# Designing a minibinder against a bacterial ferredoxin

The target was a bacterial ferredoxin with the sequence: MAFVVTDNCIKCKYTDCVEVCPVDCFHEGPNFLAIDPDECIDCTLCEPECPAKAIYPEDDVPAGQEAFVALNAELAKGWPVLTERKDAPADAAEWDGKPGKLPLLQR

The starting binder was: QLLNEEEMDEEEMEYMVEEFSKLDPEIGASIEIYFEAMRKARGDKERYRRIFRKMMRVIERFLARQ

Folding the sequences together gives this model.
């Protein structure tokens, strides 16, 4: 079982989760983070760290967001690993909590 | 390539897990997760130190909440 980054991370990308991942399984895109499910060890450490509350166990993602399970796996393969936290985008707080951000995802 | 001189030995790791588990079993479990990752990173100095820093940050946050 793995954890999954979901919709609210889009355009927020706070990266606090990166600071606690012991296996560095977070991969960085332009406005989103993806967890590589093959690297994730299901340790749960990242979930409480996300200010956007966007990280869930893959069997507990919010209703309507099940597509993020496959999307994390796909994007992580193409995106570079992020090992240390970095500043969120300047407008992250503006986007935090807005629903349905998948069309805004930058690949 | 060098640098095993600063690595924690198994007795130090066990002591830390034991002491923190007395405070909170969840923090003890978290520390053990980091130690397992550190064991796998032996010989990779930068990765070992990065995992150690991540562990210390988690411990510091725990202690700030007590």
């Amino acid at each position: 079982m793995a954890f999954v980054v979901t919709d609210n991370c889009i355009k927020c990308k706070y990266t606090d989760c990166v600071e606690v991942c012991p296996v560095d399984c977070f991969h960085e895109g332009p406005n989103f983070l993806a967890i590589d499910p093959d690297e994730c060890i299901d340790c749960t450490l990242c979930e409480p760290e996300c200010p956007a509350k966007a990280i869930y166990p893959e069997d507990d993602v919010p209703a309507g967001q099940e597509a993020f399970v496959a999307l994390n796996a796909e994007l992580a393969k193409g995106w570079p690993v992020l090992t240390e936290r970095k500043d969120a985008p300047a407008d992250a707080a503006e986007w935090d909590g807005k629903p349905g951000k998948l069309p805004l995802l930058q690949r | 390539q060098l640098l095993n001189e600063e690595e924690m030995d198994e007795e130090e790791m066990e002591y830390m897990v034991e002491e923190f588990s007395k405070l909170d079993p969840e923090i003890g479990a978290s520390i053990e997760i980091y130690f397992e990752a550190m064991r796998k990173a032996r010989g990779d100095k930068e990765r070992y130190r990065r995992i150690f820093r991540k562990m210390m940050r988690v411990i510091e946050r725990f202690l700030a909440r007590q």

All structures and binding outcomes described here were predicted by computation, and none was measured in an experiment.

## Helix 2 beside the target's P22

The first trial made the mutations E36N and A37V in the binder's helix 2, and was predicted to boost binding. A37 had only grazed the target's P22, whereas valine packed against both P22 and V23. Position 36 made no stable contact as either residue. Better filling of a nonpolar patch was the likely benefit, though removing a negative charge near an acidic target may also have helped. Both mutations were kept in the working design, the best so far and the basis for the next trial.

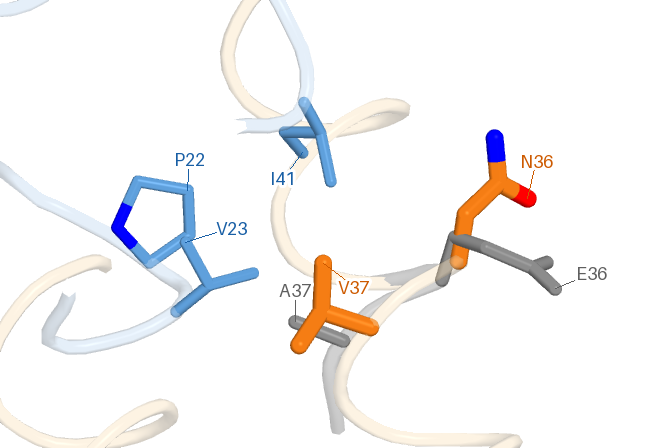
A37V and E36N near the target's P22, V23 and I41, with old side chains in gray, new ones in orange and target residues in blue. Throughout, dashed lines are the polar contacts of just the one model drawn; the text goes by what most predictions agree on, which may be fewer bonds.

## Helix 3 and the target's acidic residues

In trial 2, R50E and V58T were predicted to diminish binding sharply, leaving no reliable bound arrangement. The binder's R50 had formed a salt bridge with the target's D24 and rested against T83, while V58 had brushed the target's V20. A glutamate facing D24 would turn attraction into repulsion, which made R50E the likelier cause. Neither mutation was kept.

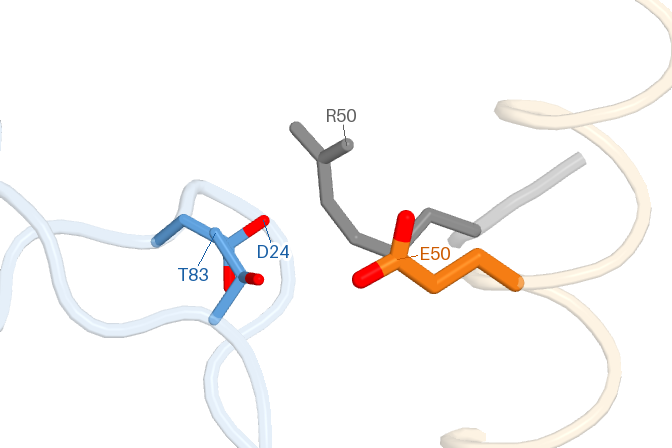
R50E beside the target's D24 and T83.

R57V, alone in trial 3, was predicted to be advantageous. Arginine had both packed against the target's E19 and formed a salt bridge with it. Valine kept only the packing, and the binder's neighboring V58 now settled against the target's V20. A compact side chain may have let the helix sit more snugly, outweighing the lost charge pair. V57 joined the working design.

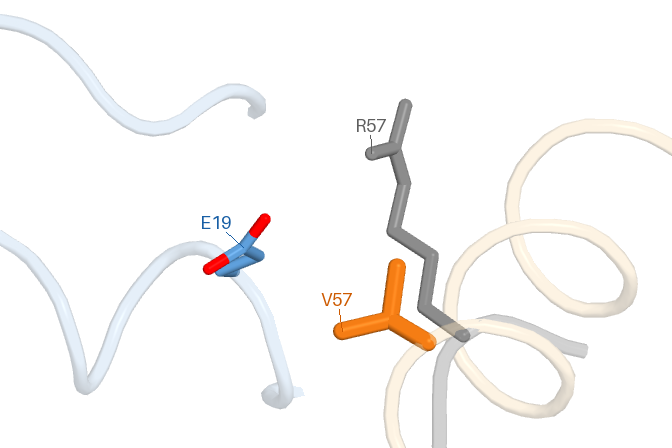
R57V next to the target's E19.

Trial 4 combined I51L with K54Y and was predicted to be severely damaging. The binder's I51 had only skimmed the target's P22, but K54 had made hydrogen bonds to the backbone of the target's V18, C21 and T83, packed against E19 and formed a salt bridge with D24. Lysine's charged tip suits such a cluster of oxygen atoms, and a rigid, neutral tyrosine probably could not replace it. The variant had no convincing pose and was dropped.

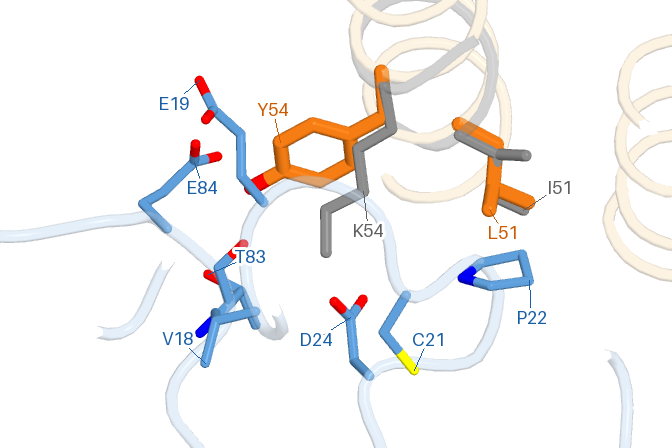
K54Y and I51L, overlaid on the earlier design's pose, near the target's V18, E19, C21, P22, D24 and T83.

## Around the target's P22 loop

The mutations of trial 5, I33V and Y34F, were predicted to be tolerated, with binding about unchanged. The binder's position 33 traded packing on the target's C43 for packing on P22. F34 lost tyrosine's hydrogen bond to the target's V20 backbone but still lay against P22 and L45, suggesting that the ring mattered more than the hydroxyl. With nothing gained, the working design retained I33 and Y34.

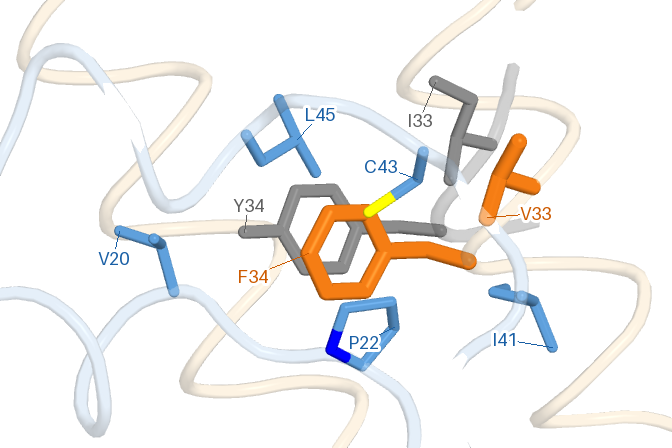
Y34F and I33V among the target's V20, P22, I41, C43 and L45.

Trial 6 tested R47S, which was predicted to diminish binding. The binder's R47 had made only glancing contact with the target's V23, and serine made no lasting contact. So small a difference hardly explained the result, although arginine may have supplied a longer-range attraction to the acidic target. R47 stayed.

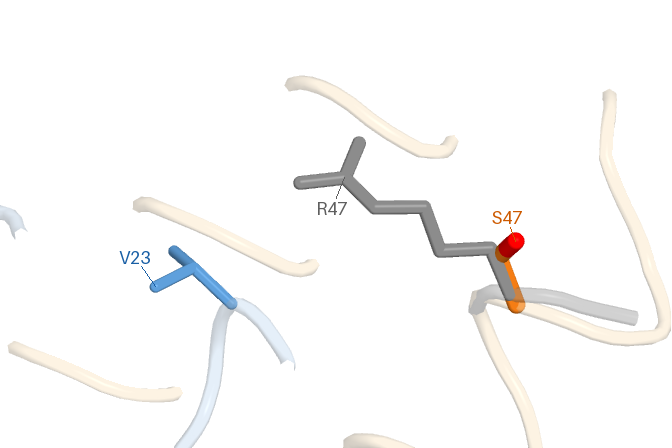
R47S near the target's V23.

For I51Y with K54H, in trial 7, the prediction was a steep loss of binding, with no dependable pose. Histidine is shorter than lysine and mostly uncharged, so it probably could not reach the backbone oxygens or pair with the target's D24. A bulky tyrosine might also have crowded the target's P22, which I51 had just brushed. Both were discarded.

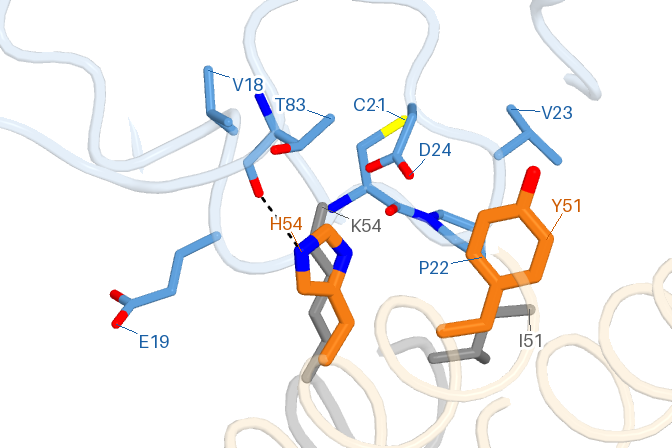
K54H and I51Y near the target's V18, E19, C21, P22, V23, D24 and T83.

Trial 8 paired Y34F with R61W and was predicted to be highly damaging. F34 again kept its packing and lost its hydrogen bond. In the working design R61 formed salt bridges with the target's E19 and E49, whereas tryptophan merely leaned on E49. The binder's V37 also lost the target's V23, and V57 lost E19, although I33 gained P22. Since Y34F had been tolerated alongside I33V, the large, neutral tryptophan was the stronger suspect. The pair was rejected.

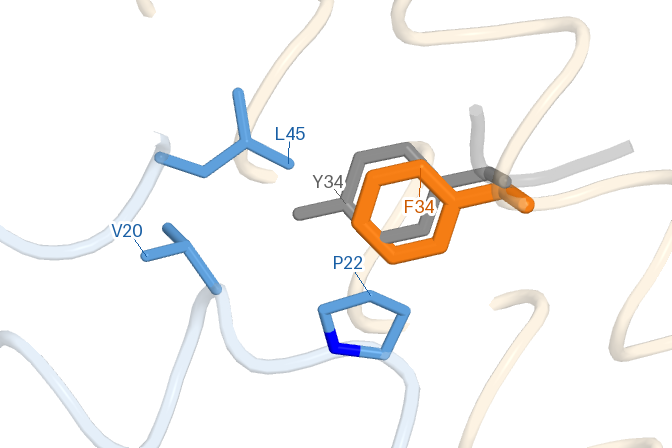
Y34F beside the target's V20, P22 and L45.

K54M and V57F, in trial 9, were predicted to diminish binding drastically, and no clear pose emerged. Methionine resembles lysine in shape but lacks the charged amino group behind its hydrogen bonds and salt bridge. Phenylalanine also added bulk where valine had fitted against the target's E19. Either could have been responsible, and neither was carried forward.

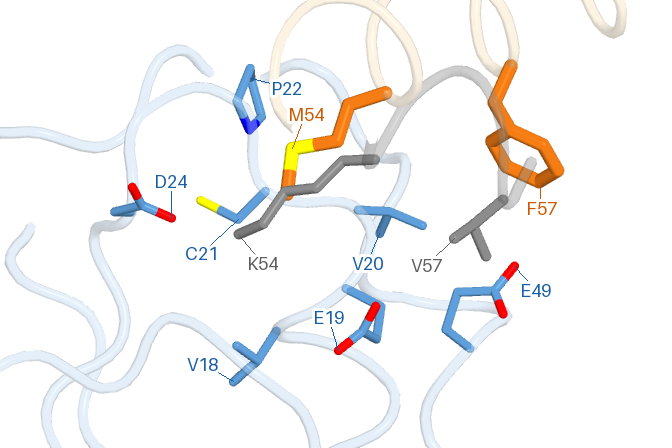
K54M and V57F near the target's V18, E19, V20, C21, P22, D24 and E49.

## The span from the target's L45 to E19 and E49

Trial 10 introduced S30E and R61K, a combination predicted to boost binding. In helix 2, S30 had scarcely reached the target's L45, while the longer glutamate packed against it, presumably through its carbon chain. In helix 3, K61 kept the salt bridge to the target's E49 and gave up the one to E19. The added packing was a plausible gain, but the two effects could not be separated. Both mutations entered the working design.

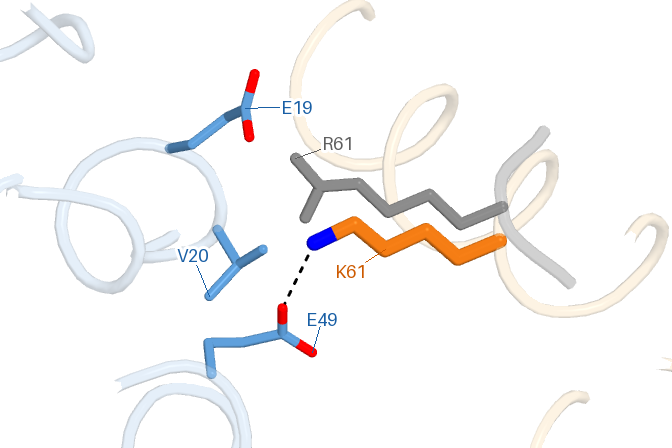
R61K beside the target's E19, V20 and E49.

A heavy loss of binding was predicted in trial 11 for Y34N with K54E, which could not be placed reliably on the target. Asparagine removed the ring that had covered the target's P22 and L45. Glutamate put a negative charge where lysine had met backbone oxygens and the target's D24, probably causing repulsion. The working design was unchanged.

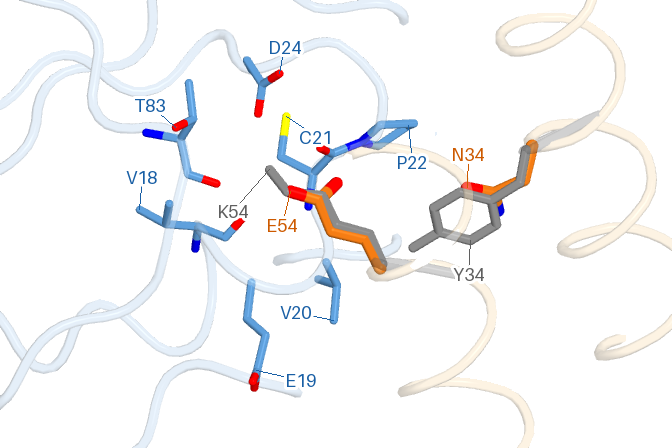
K54E and Y34N, overlaid on the earlier design's pose, near the target's V18, E19, V20, C21, P22, D24 and T83.

In trial 12, I33Q and V57M were predicted to be very damaging, again without a trustworthy pose. The binder's I33 had packed against the target's C43, and V57 against E19. Polar glutamine may have suited the first site poorly, or the longer methionine may have disturbed the close fit at the second. Both were set aside.

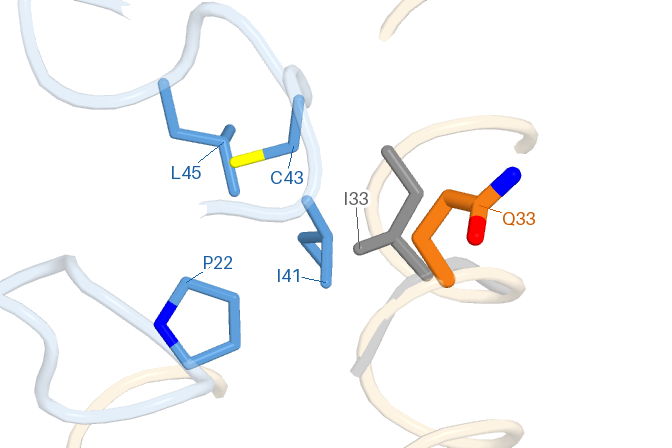
I33Q, overlaid on the earlier design's pose, near the target's P22, I41, C43 and L45.

K61Q, the only mutation in trial 13, was predicted to diminish binding. Lysine's salt bridge with the target's E49 gave way to a faint contact from glutamine. Because glutamine is also long and polar, the result pointed to the positive charge as the useful feature. K61 was retained.

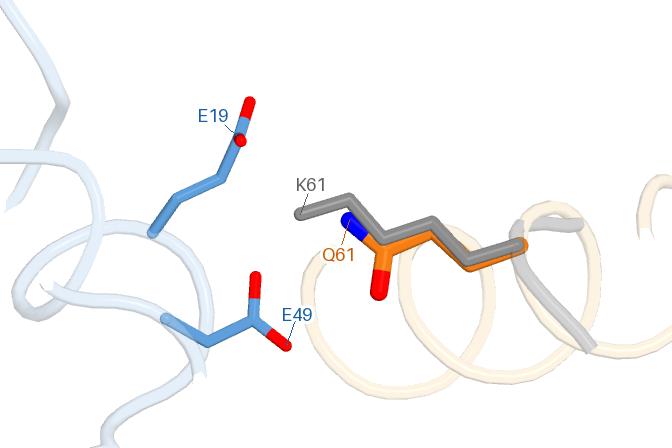
K61Q near the target's E19 and E49.

## The target's E84 and the surface around V20

Trial 14 brought together R53H and K54H, and binding was predicted to fall greatly. In the working design, the binder's R53 formed a salt bridge with the target's E84, next to the network around K54. Histidines at both positions probably lacked the reach and charge to maintain these contacts. No credible pose remained, and the variant was dropped.

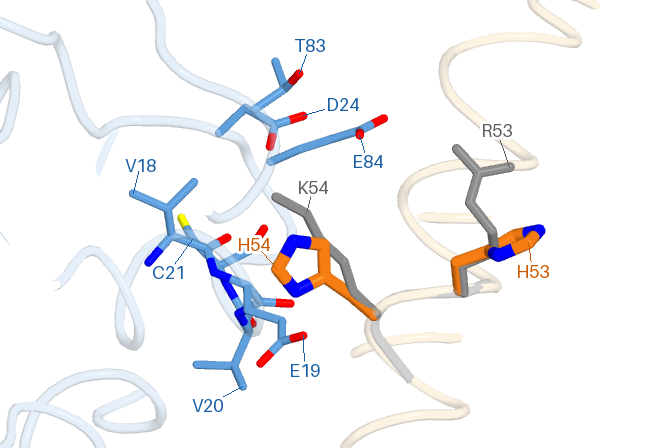
K54H and R53H, overlaid on the earlier design's pose, near the target's V18, E19, V20, C21, D24, T83 and E84.

Y34V with V57R, in trial 15, was predicted to be severely damaging and gave no well-defined pose. Valine was probably too small to span the target's P22 and L45, and it could not hydrogen-bond to V20 as tyrosine had. V57R also undid the advantageous mutation of trial 3. Neither was adopted.

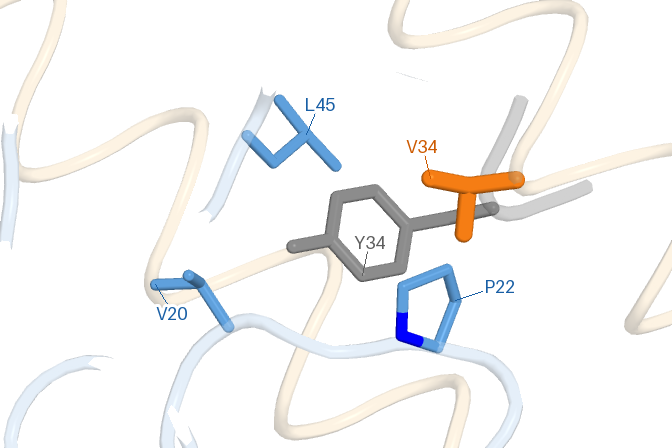
Y34V beside the target's V20, P22 and L45.

Trial 16 restored starting residues with V37A and K61R, and was predicted to diminish binding. Alanine lost the target's V23 and only grazed P22, while arginine regained a salt bridge to E19 alongside E49. The extra charge pair did not rescue the variant, which fitted the idea that valine's packing was valuable, though that mutation was never tested alone. V37 and K61 stayed.

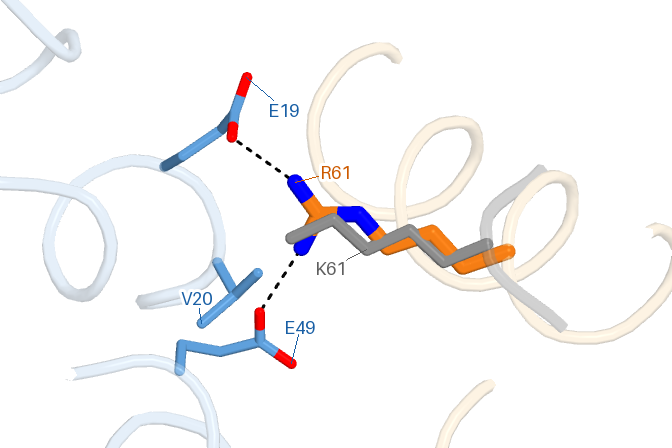
K61R beside the target's E19, V20 and E49.

In trial 17, R53F and V57R were predicted to diminish binding greatly. F53 made no stable contact in place of the salt bridge to the target's E84. R57 packed against the target's E19 and recovered its salt bridge, yet trial 3 had already favored valine there despite that bridge. Both mutations may have contributed, and both were rejected.

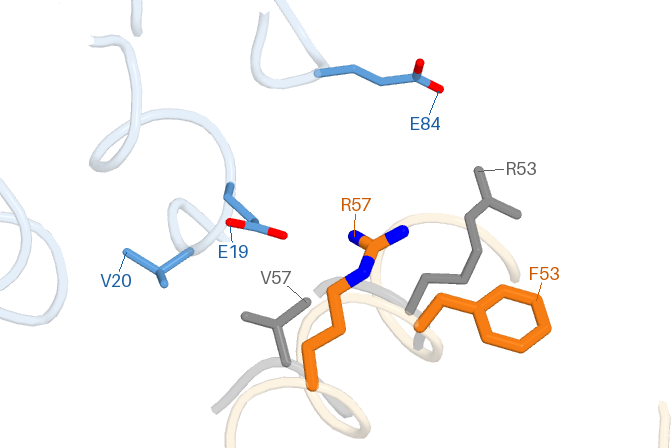
V57R and R53F near the target's E19, V20 and E84.

Trial 18 combined Y34L and R53K, which were predicted to be strongly damaging, with no reliable pose. Leucine remained nonpolar but lacked tyrosine's flat ring and hydroxyl for the target's P22, L45 and V20. Lysine remained positive but might have reached the target's E84 less well than arginine. Preserving general chemical character was apparently not enough, and neither mutation was kept.

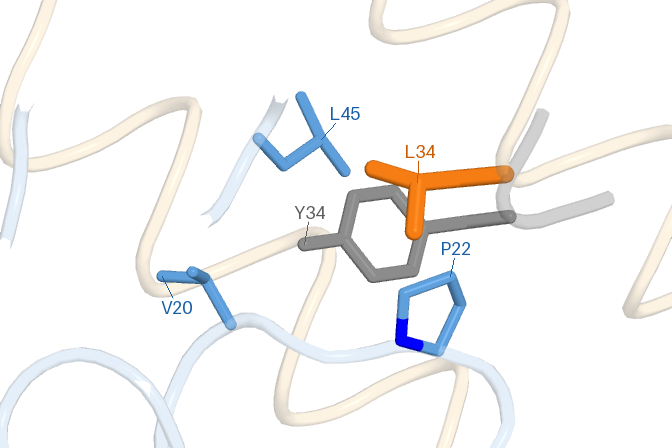
Y34L beside the target's V20, P22 and L45.

## The interface as a whole

The best design overall came from trial 10 and carried S30E, E36N, A37V, R57V and R61K. It was predicted to bind far better than the starting binder, with a confidently modelled interface.

Its sequence was: QLLNEEEMDEEEMEYMVEEFSKLDPEIGAEIEIYFNVMRKARGDKERYRRIFRKMMVVIEKFLARQ

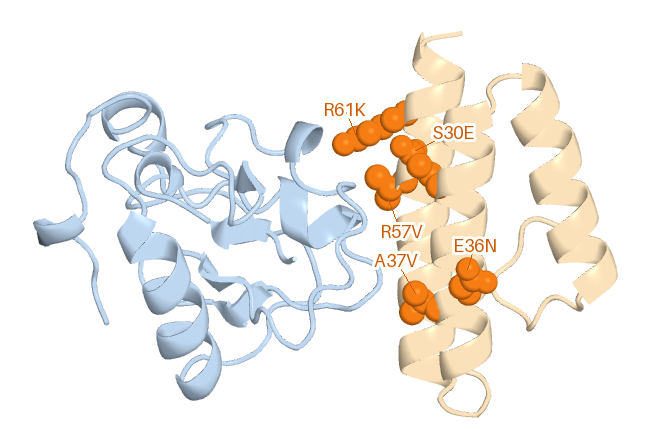
The final complex, with the target in pale blue, the binder in pale orange and side chains that differ from the start as orange spheres.

On the binder's helix 2, the predictions favored packing against the target's nonpolar patch: an aromatic ring at position 34 over P22 and L45, valine at 37 against P22 and V23, and a branched nonpolar residue at 33 near C43 or P22. Glutamate at 30 added contact with L45. The hydroxyl of Y34 appeared dispensable, but every variant without the ring fared much worse.

On helix 3, they favored positive charges facing the target's acids: R50 at D24, R53 at E84, K61 at E49, and K54 between D24 and the backbone of V18, C21 and T83. Every replacement of K54 came with a large predicted loss, although each had an accompanying mutation. R47 was also worth keeping. Position 57 was the exception, where a compact valine against the target's E19 was preferred to arginine, with V58 packing against V20.

The predictions argued against acidic residues facing the target's D24, neutral replacements for the binder's favored positive charges, long or bulky side chains at 57, and smaller or polar substitutes for the ring at 34.